# Side-chain changes in a nanobody against a bacterial GIY-YIG protein

The target is a bacterial GIY-YIG domain-containing protein: MKKGRKREWAVYILRCGDGSLYTGIAKDVAARVERHRRGKGAAYTRTHLPVRLVYQEPRRTRSSALIREAQIKRMSRSSKKKMICGRYAGIDKIQN

The starting nanobody, numbered sequentially along its chain, is: EVQLVESGGGVVQPGRSLRLSCAASGFTLSDYNMHWVRQAPGKGLEWIGNIFWDGDTYYNPSLKSLVTISRDDSTNTLYLQMNSLRAEDTAIYYCARTGPVVVYGGRTQVSWGKGTLVTVSS

Predicted complex (target, then binder):
């Protein structure tokens, strides 16, 4: 008998100190971002501090999160910024 | 407290230009994504465009040639320049702040200004 559900994964994007965008996945995005801030994260973010969380997207499974992470990493910087743009943040959803 | 106050609206003749301002307090504009949105009488909200924290701008394709968004970080003020105004540009114009984190699926917080009315008429 299955006692629990898998915790949701998320794909997230950080704004780095040089303005670059870093994509990752985690179950606990806040904890992962804090590790990055302390310089305990990935090698890339350690050399591009400070970092700020700017985007997250929940995914049901690790596999789905990894697929989505790969998709986002292939996007141009412009496309990533459009995705982070408020058009997906609910601004468009206010229209009738 | 976060406040957004639009100004510069009023009655203008067709063909003229108009610059709207949005004075921000309680936060630094360059830390957020800022937007202009309008609502014409009897219509829904129409997104005009945004300015990212790094200064890059993106526009509604149908309005791109008519509008320019800019920001003055020294006065913490967002601007919307509108050119070649037409009667169909009559609307209440709002500035809005999203973020700092955009959440896919609609849980992102949005802070709205009170709006400023622009009426384009002969």
């Amino acid at each position: 008998m299955k006692k629990g559900r898998k915790r949701e994964w998320a794909v997230y994007i950080l704004r780095c100190g040089d303005g670059s965008l870093y994509t990752g996945i985690a179950k606990d995005v806040a904890a992962r971002v804090e590790r990055h801030r302390r310089g305990k994260g990935a090698a890339y973010t350690r050399t591009h501090l400070p970092v700020r969380l700017v985007y997250q997207e929940p995914r049901r499974t690790r596999s789905s999160a990894l697929i989505r992470e790969a998709q986002i990493k292939r996007m141009s910087r412009s496309s990533k910024k459009k995705m982070i743009c408020g058009r997906y943040a609910g601004i468009d959803k206010i229209q009738n | 407290e976060v406040q957004l106050v639009e100004s510069g609206g009023g009655v203008v003749q067709p063909g003229r230009s108009l610059r709207l301002s949005c004075a921000a307090s309680g936060f630094t504009l360059s830390d957020y994504n800022m937007h202009w949105v309008r609502q014409a009488p009897g219509k829904g909200l129409e997104w005009i465009g945004n300015i990212f924290w790094d200064g890059d701008t993106y526009y509604n394709p149908s309005l791109k040639s008519l509008v320019t968004i800019s920001r003055d970080d020294s006065t913490n003020t967002l601007y919307l320049q509108m050119n070649s105004l037409r009667a169909e540009d009559t609307a209440i114009y709002y500035c809005a702040r999203t973020g700092p984190v955009v959440v896919y699926g609609g849980r992102t917080q949005v802070s709205w200004g009170k709006g400023t009315l622009v009426t384009v008429s002969s």

Every structure and outcome here is computed, and none has been measured.

## A96W

Does A96W bring stronger predicted binding than the starting design has?

Result: No, predicted binding is about the same.

In the binder's CDR3 loop, A96 has no consistent contact with the target. Tryptophan reaches target I91 and I94, but this extra hydrophobic contact brings no clear benefit. The start remains the working design.

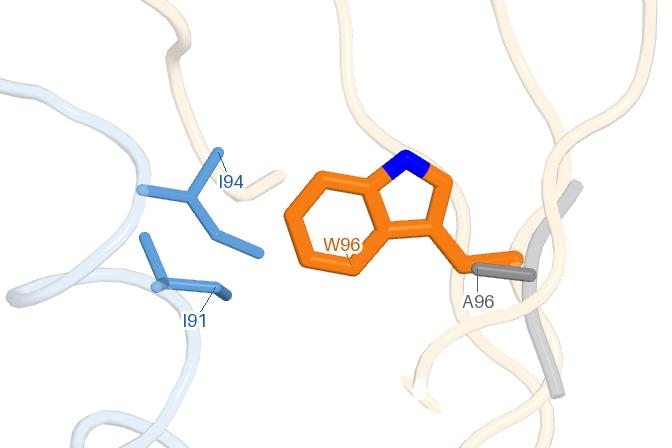
A96W beside target I91 and I94, with the old side chain gray, the new one orange and target residues blue. In every panel, a dashed line is a polar contact in that particular model; the discussion ignores those that don't recur across predictions.

## D54Y

Does D54Y raise, lower or preserve predicted binding?

Result: It raises it.

The CDR2 aspartate forms salt bridges with target R77 and K81. Tyrosine gives these up to lie against target R15, G19, L21 and K81, with a hydrogen bond to the G19 backbone. The ring's broader contact may outweigh the lost charge pairing. D54Y joins the working design.

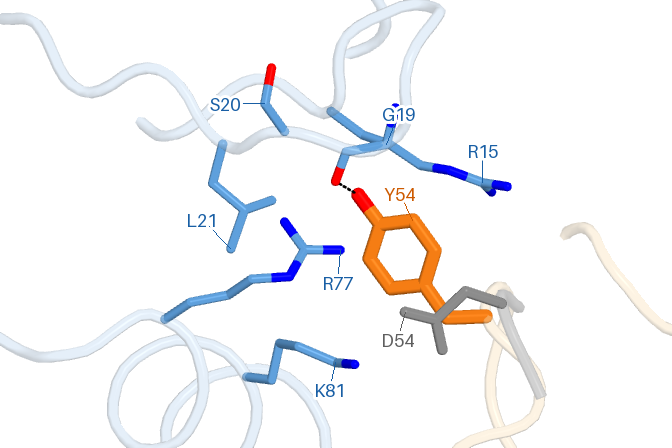
D54Y among target R15, G19, L21, R77 and K81.

## S30R and V101Y

What do S30R and V101Y together do to predicted affinity?

Result: They lower it.

In CDR1, S30 grazes target R15, while arginine finds no lasting partner. In CDR3, V101 touches target L53, and tyrosine extends that contact to V54 and Q56. Elsewhere, binder W53 trades target I84 for R52. Either change could be responsible, and neither is kept.

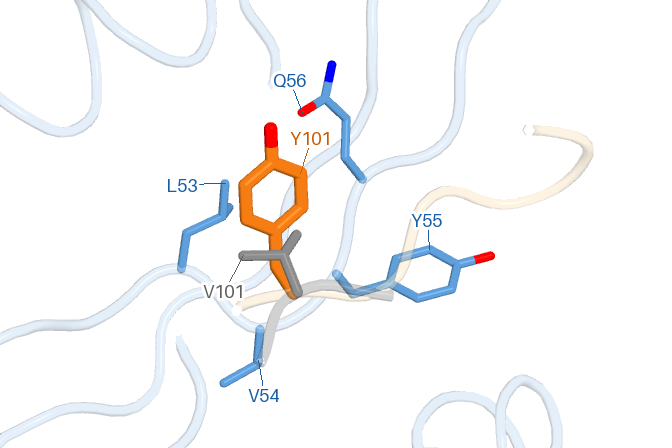
V101Y beside target L53, V54, Y55 and Q56.

## H35A

Is the H35A variant predicted to be a stronger binder, a weaker one or no different?

Result: A far weaker binder.

H35, in CDR1, rests against target Y88 and I91. With alanine there, the nanobody cannot be placed on the target with confidence. The histidine ring may support this part of the interface, and it stays.

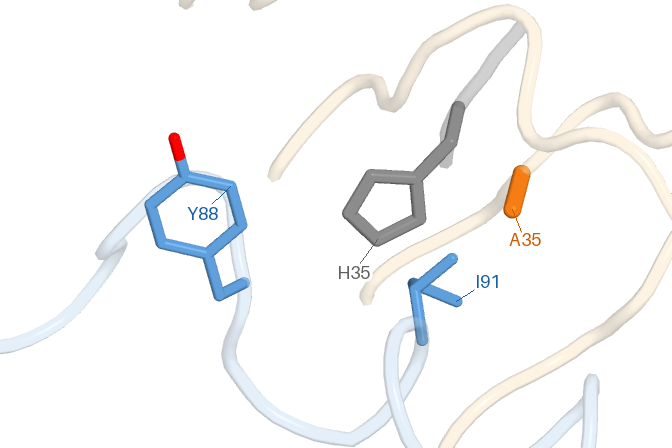
H35A with target Y88 and I91.

## Y104F

Is Y104F likely to reinforce the modelled interaction?

Result: No, it likely leaves it much as it is.

Y104, in CDR3, touches target Y55 and E57, and its backbone hydrogen-bonds to that of target Q56. Phenylalanine loses the Y55 contact but keeps the rest, suggesting that the hydroxyl is dispensable. The working design keeps tyrosine.

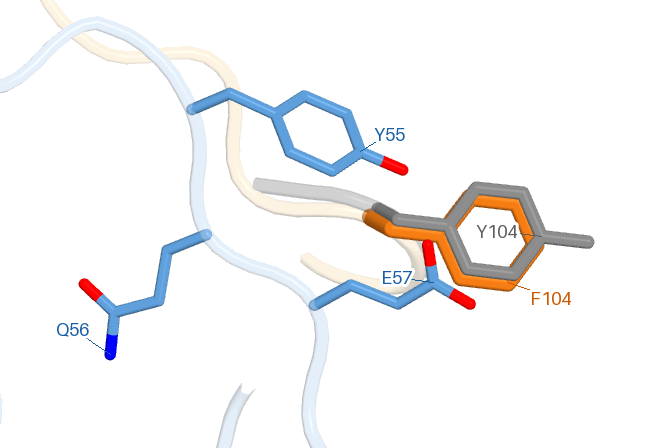
Y104F beside target Y55, Q56 and E57.

## W53Y and V102Y

Do W53Y and V102Y cost any predicted binding?

Result: No, it roughly holds.

In CDR2, W53 contacts target R15, V54 and I84, whereas tyrosine meets R52 and hydrogen-bonds to the L53 backbone. In CDR3, Y102 keeps valine's contacts and adds target G86. The binder shifts, and its D31 loses a salt bridge to target R52. Gains and losses may cancel, and the pair is set aside.

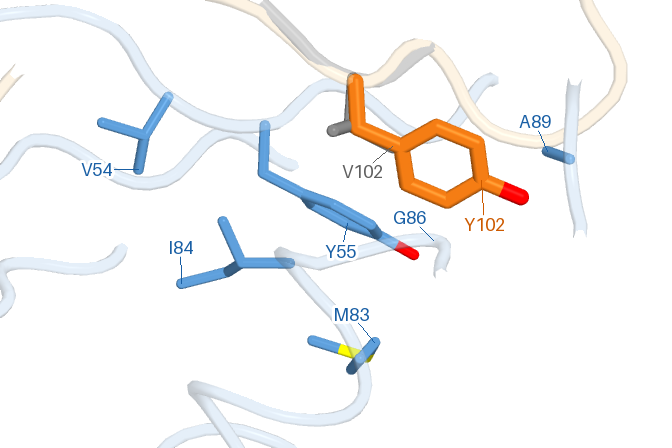
V102Y among target V54, Y55, I84 and G86.

## V101W

Does V101W strengthen predicted binding over the working design?

Result: No, it weakens it sharply.

Binder V101 sits against L53 on a target strand. Tryptophan leaves no reliable model of the complex, so its contacts are unknown. The large ring may not fit here, which would agree with the earlier decline in the variant carrying V101Y. Valine stays.

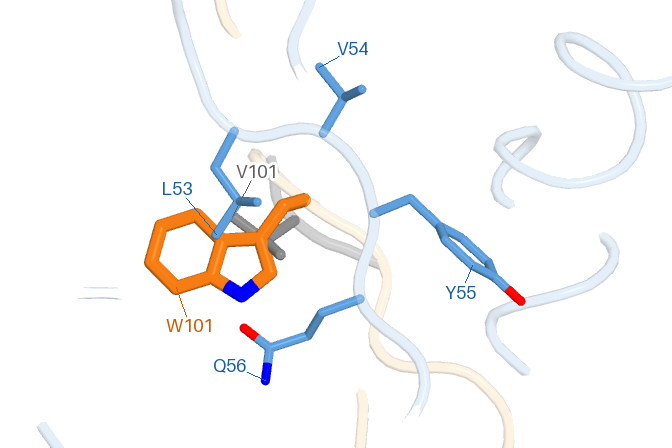
V101W with target L53, V54, Y55 and Q56.

## Y58L

Does predicted binding rise, fall or hold with Y58L?

Result: It rises.

In CDR2, Y58 lies against K82 and C85 on a target helix and hydrogen-bonds to the K82 backbone. Leucine touches both without that bond. The binder shifts: its H35 bonds to the target C85 backbone and its L45 reaches target I94, though its D31 loses target R52. The smaller side chain may allow better seating. Y58L is carried forward.

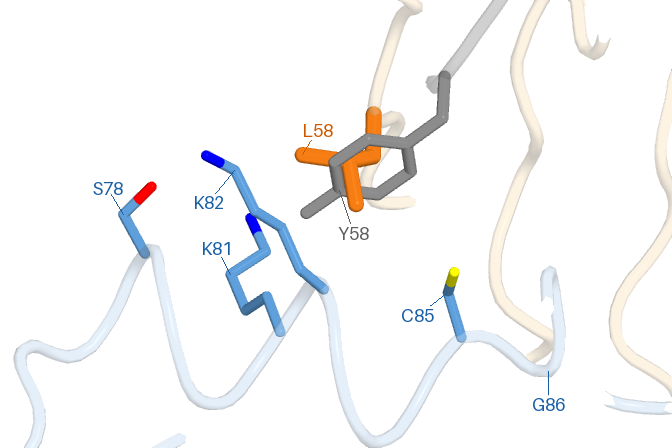
Y58L beside target K81, K82, C85 and G86.

## Y104H

What happens to predicted affinity with Y104H?

Result: It is essentially unchanged.

Histidine keeps the binder tyrosine's contacts with target Y55 and E57, along with the backbone bond to Q56. As with phenylalanine, another flat ring seems to serve equally well. The change is not adopted.

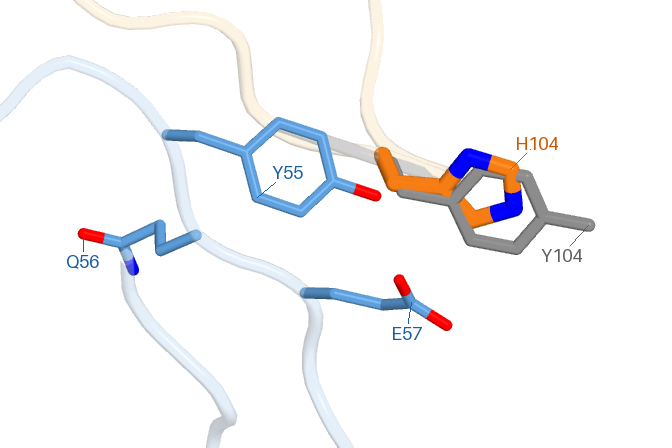
Y104H beside target Y55, Q56 and E57.

## Y54N

Where does Y54N fall in predicted binding: stronger, weaker or unchanged?

Result: Much weaker.

In the current working design, Y54 leans on target R15. With asparagine, no convincing binding arrangement emerges. It offers neither tyrosine's ring nor the original aspartate's charge, so it may have little hold on this basic patch. Tyrosine stays.

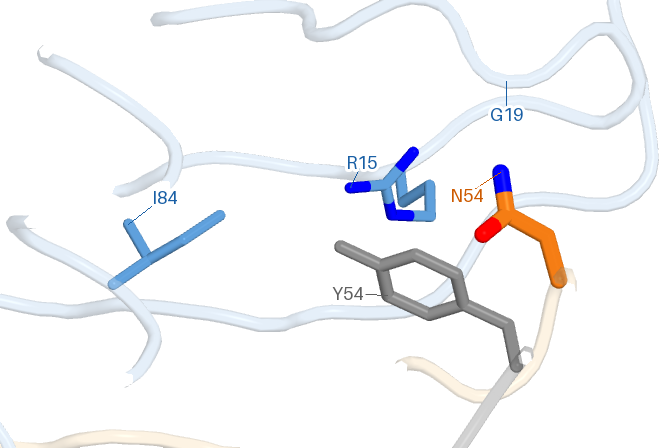
Y54N with target R15, G19 and I84.

## V102L

Is V102L expected to reinforce the interaction?

Result: No, it is expected to make little difference.

Binder V102 forms backbone-to-backbone hydrogen bonds with target V54 and Q56 and nestles against Y55, I84 and G86. Leucine reproduces all of this, so the site appears to accept a larger aliphatic group without rewarding it. The working design is unchanged.

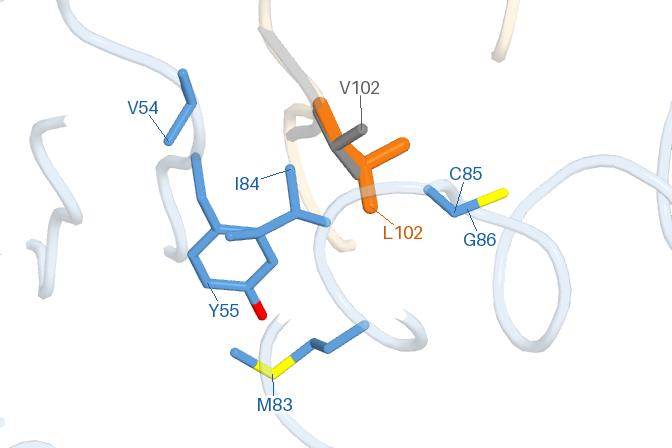
V102L among target V54, Y55, I84 and G86.

## V101Y and Y104L

Do V101Y and Y104L come at a cost in predicted binding?

Result: Yes, a large one.

Binder Y101 adds target V54 to valine's contact with L53. Binder L104 keeps target E57 and the Q56 backbone bond but loses Y55. Extra bulk at 101, the missing ring at 104 or both could explain the drop. Neither change is kept.

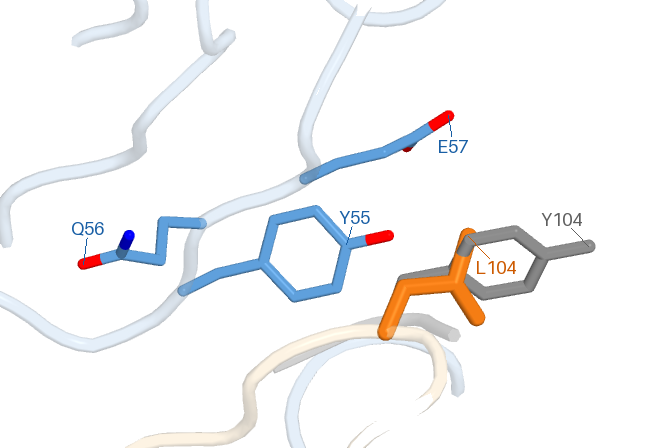
Y104L beside target Y55, Q56 and E57.

## V102F and V103T

Do V102F and V103T give stronger predicted binding than the working design?

Result: Yes, predicted binding strengthens.

In CDR3, F102 retains the backbone bonds to target V54 and Q56 and the contacts with Y55 and G86, but loses I84. Binder T103 touches target Q56 as valine does and adds a hydrogen bond to it. Threonine supplies a hydroxyl in a valine-sized side chain, a plausible match for glutamine, though neither change is tested alone. Both enter the working design.

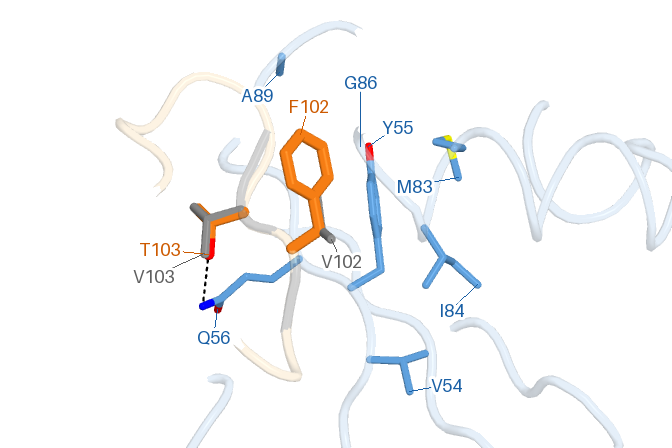
V102F and V103T among target V54, Y55, Q56, I84 and G86.

## P100K

Does P100K raise, lower or preserve modelled binding?

Result: It lowers it.

P100, in CDR3, only brushes target R52, L53 and V54. Lysine puts a positive charge near that arginine, so repulsion is a likely cause, and losing proline's rigidity may contribute. Proline stays.

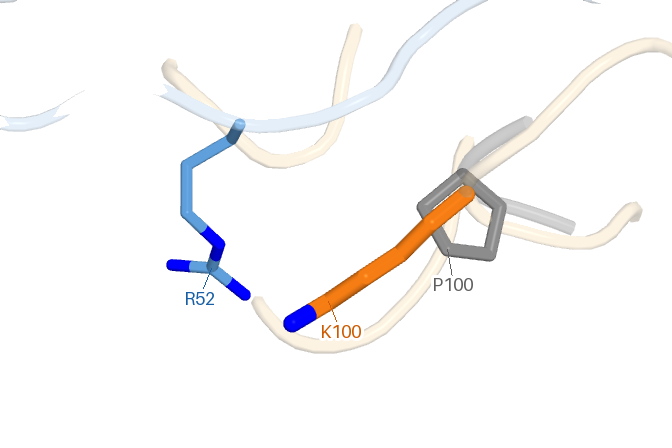
P100K beside target R52.

## T103R

What does T103R do to predicted affinity?

Result: It leaves it about the same.

Arginine, like the binder's threonine, hydrogen-bonds to target Q56, although it no longer fits closely against it. The shared bond may be why the two perform alike. The working design keeps threonine.

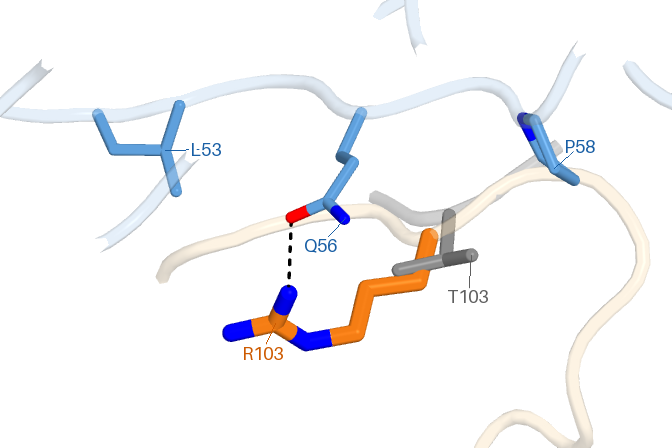
T103R with target L53, Q56 and P58.

## D56Y

Does D56Y make for a stronger, weaker or equal binder in the prediction?

Result: A far weaker one.

D56, in CDR2, sits at the fringe of target R15, R77 and K81. Tyrosine settles against K81, while binder F52 loses that same lysine and binder L58 loses target K82. The ring may displace its neighbours, and the change also removes a negative charge near a positive surface. Aspartate stays.

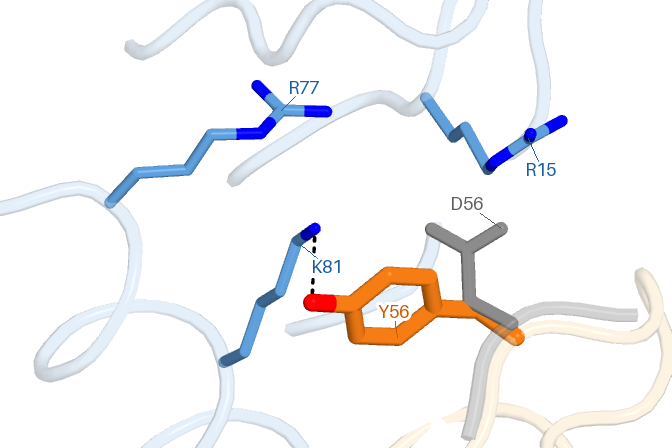
D56Y with target R15, R77 and K81.

## The final design

The best design overall carries D54Y, Y58L, V102F and V103T: EVQLVESGGGVVQPGRSLRLSCAASGFTLSDYNMHWVRQAPGKGLEWIGNIFWYGDTLYNPSLKSLVTISRDDSTNTLYLQMNSLRAEDTAIYYCARTGPVFTYGGRTQVSWGKGTLVTVSS

It ranks far above the start in the predictions, and its interface is modelled with moderate confidence.

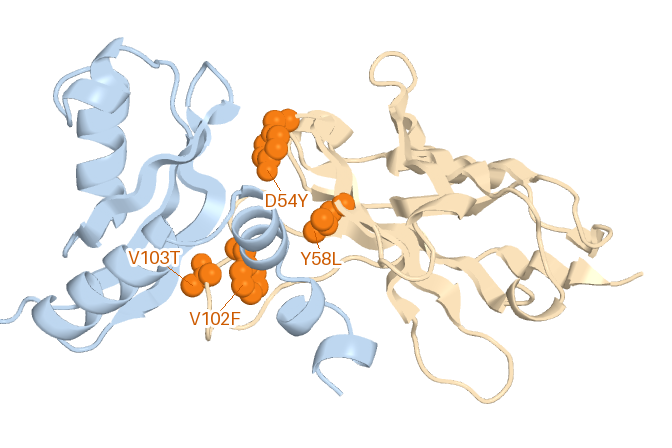
The final complex, with the target pale blue, the binder pale orange and the side chains that differ from the start as orange spheres.

## What this target wants from a binder

The predictions favor a CDR3 that runs along the target strand from L53 to E57, anchored by backbone hydrogen bonds from binder positions 102 and 104. Position 101 does best with compact valine. Position 102 accommodates aliphatic or aromatic side chains, and the best design pairs phenylalanine there with threonine at 103, a hydrogen-bond partner for target Q56. At binder position 104, tyrosine, phenylalanine and histidine fare alike.

In CDR2, which faces the target's basic residues, the predictions favor tyrosine at 54, aspartate at 56 and leucine at 58, with binder F52 and W53 supplying further aromatic contact. They also favor keeping the histidine at 35 in CDR1.

The binder changes they disfavor are tryptophan at 101 (and possibly tyrosine), lysine at 100 near target R52, alanine at 35, asparagine at 54 and tyrosine at 56. Added contact alone is a poor guide, since several larger side chains touch more of the target without improving predicted binding.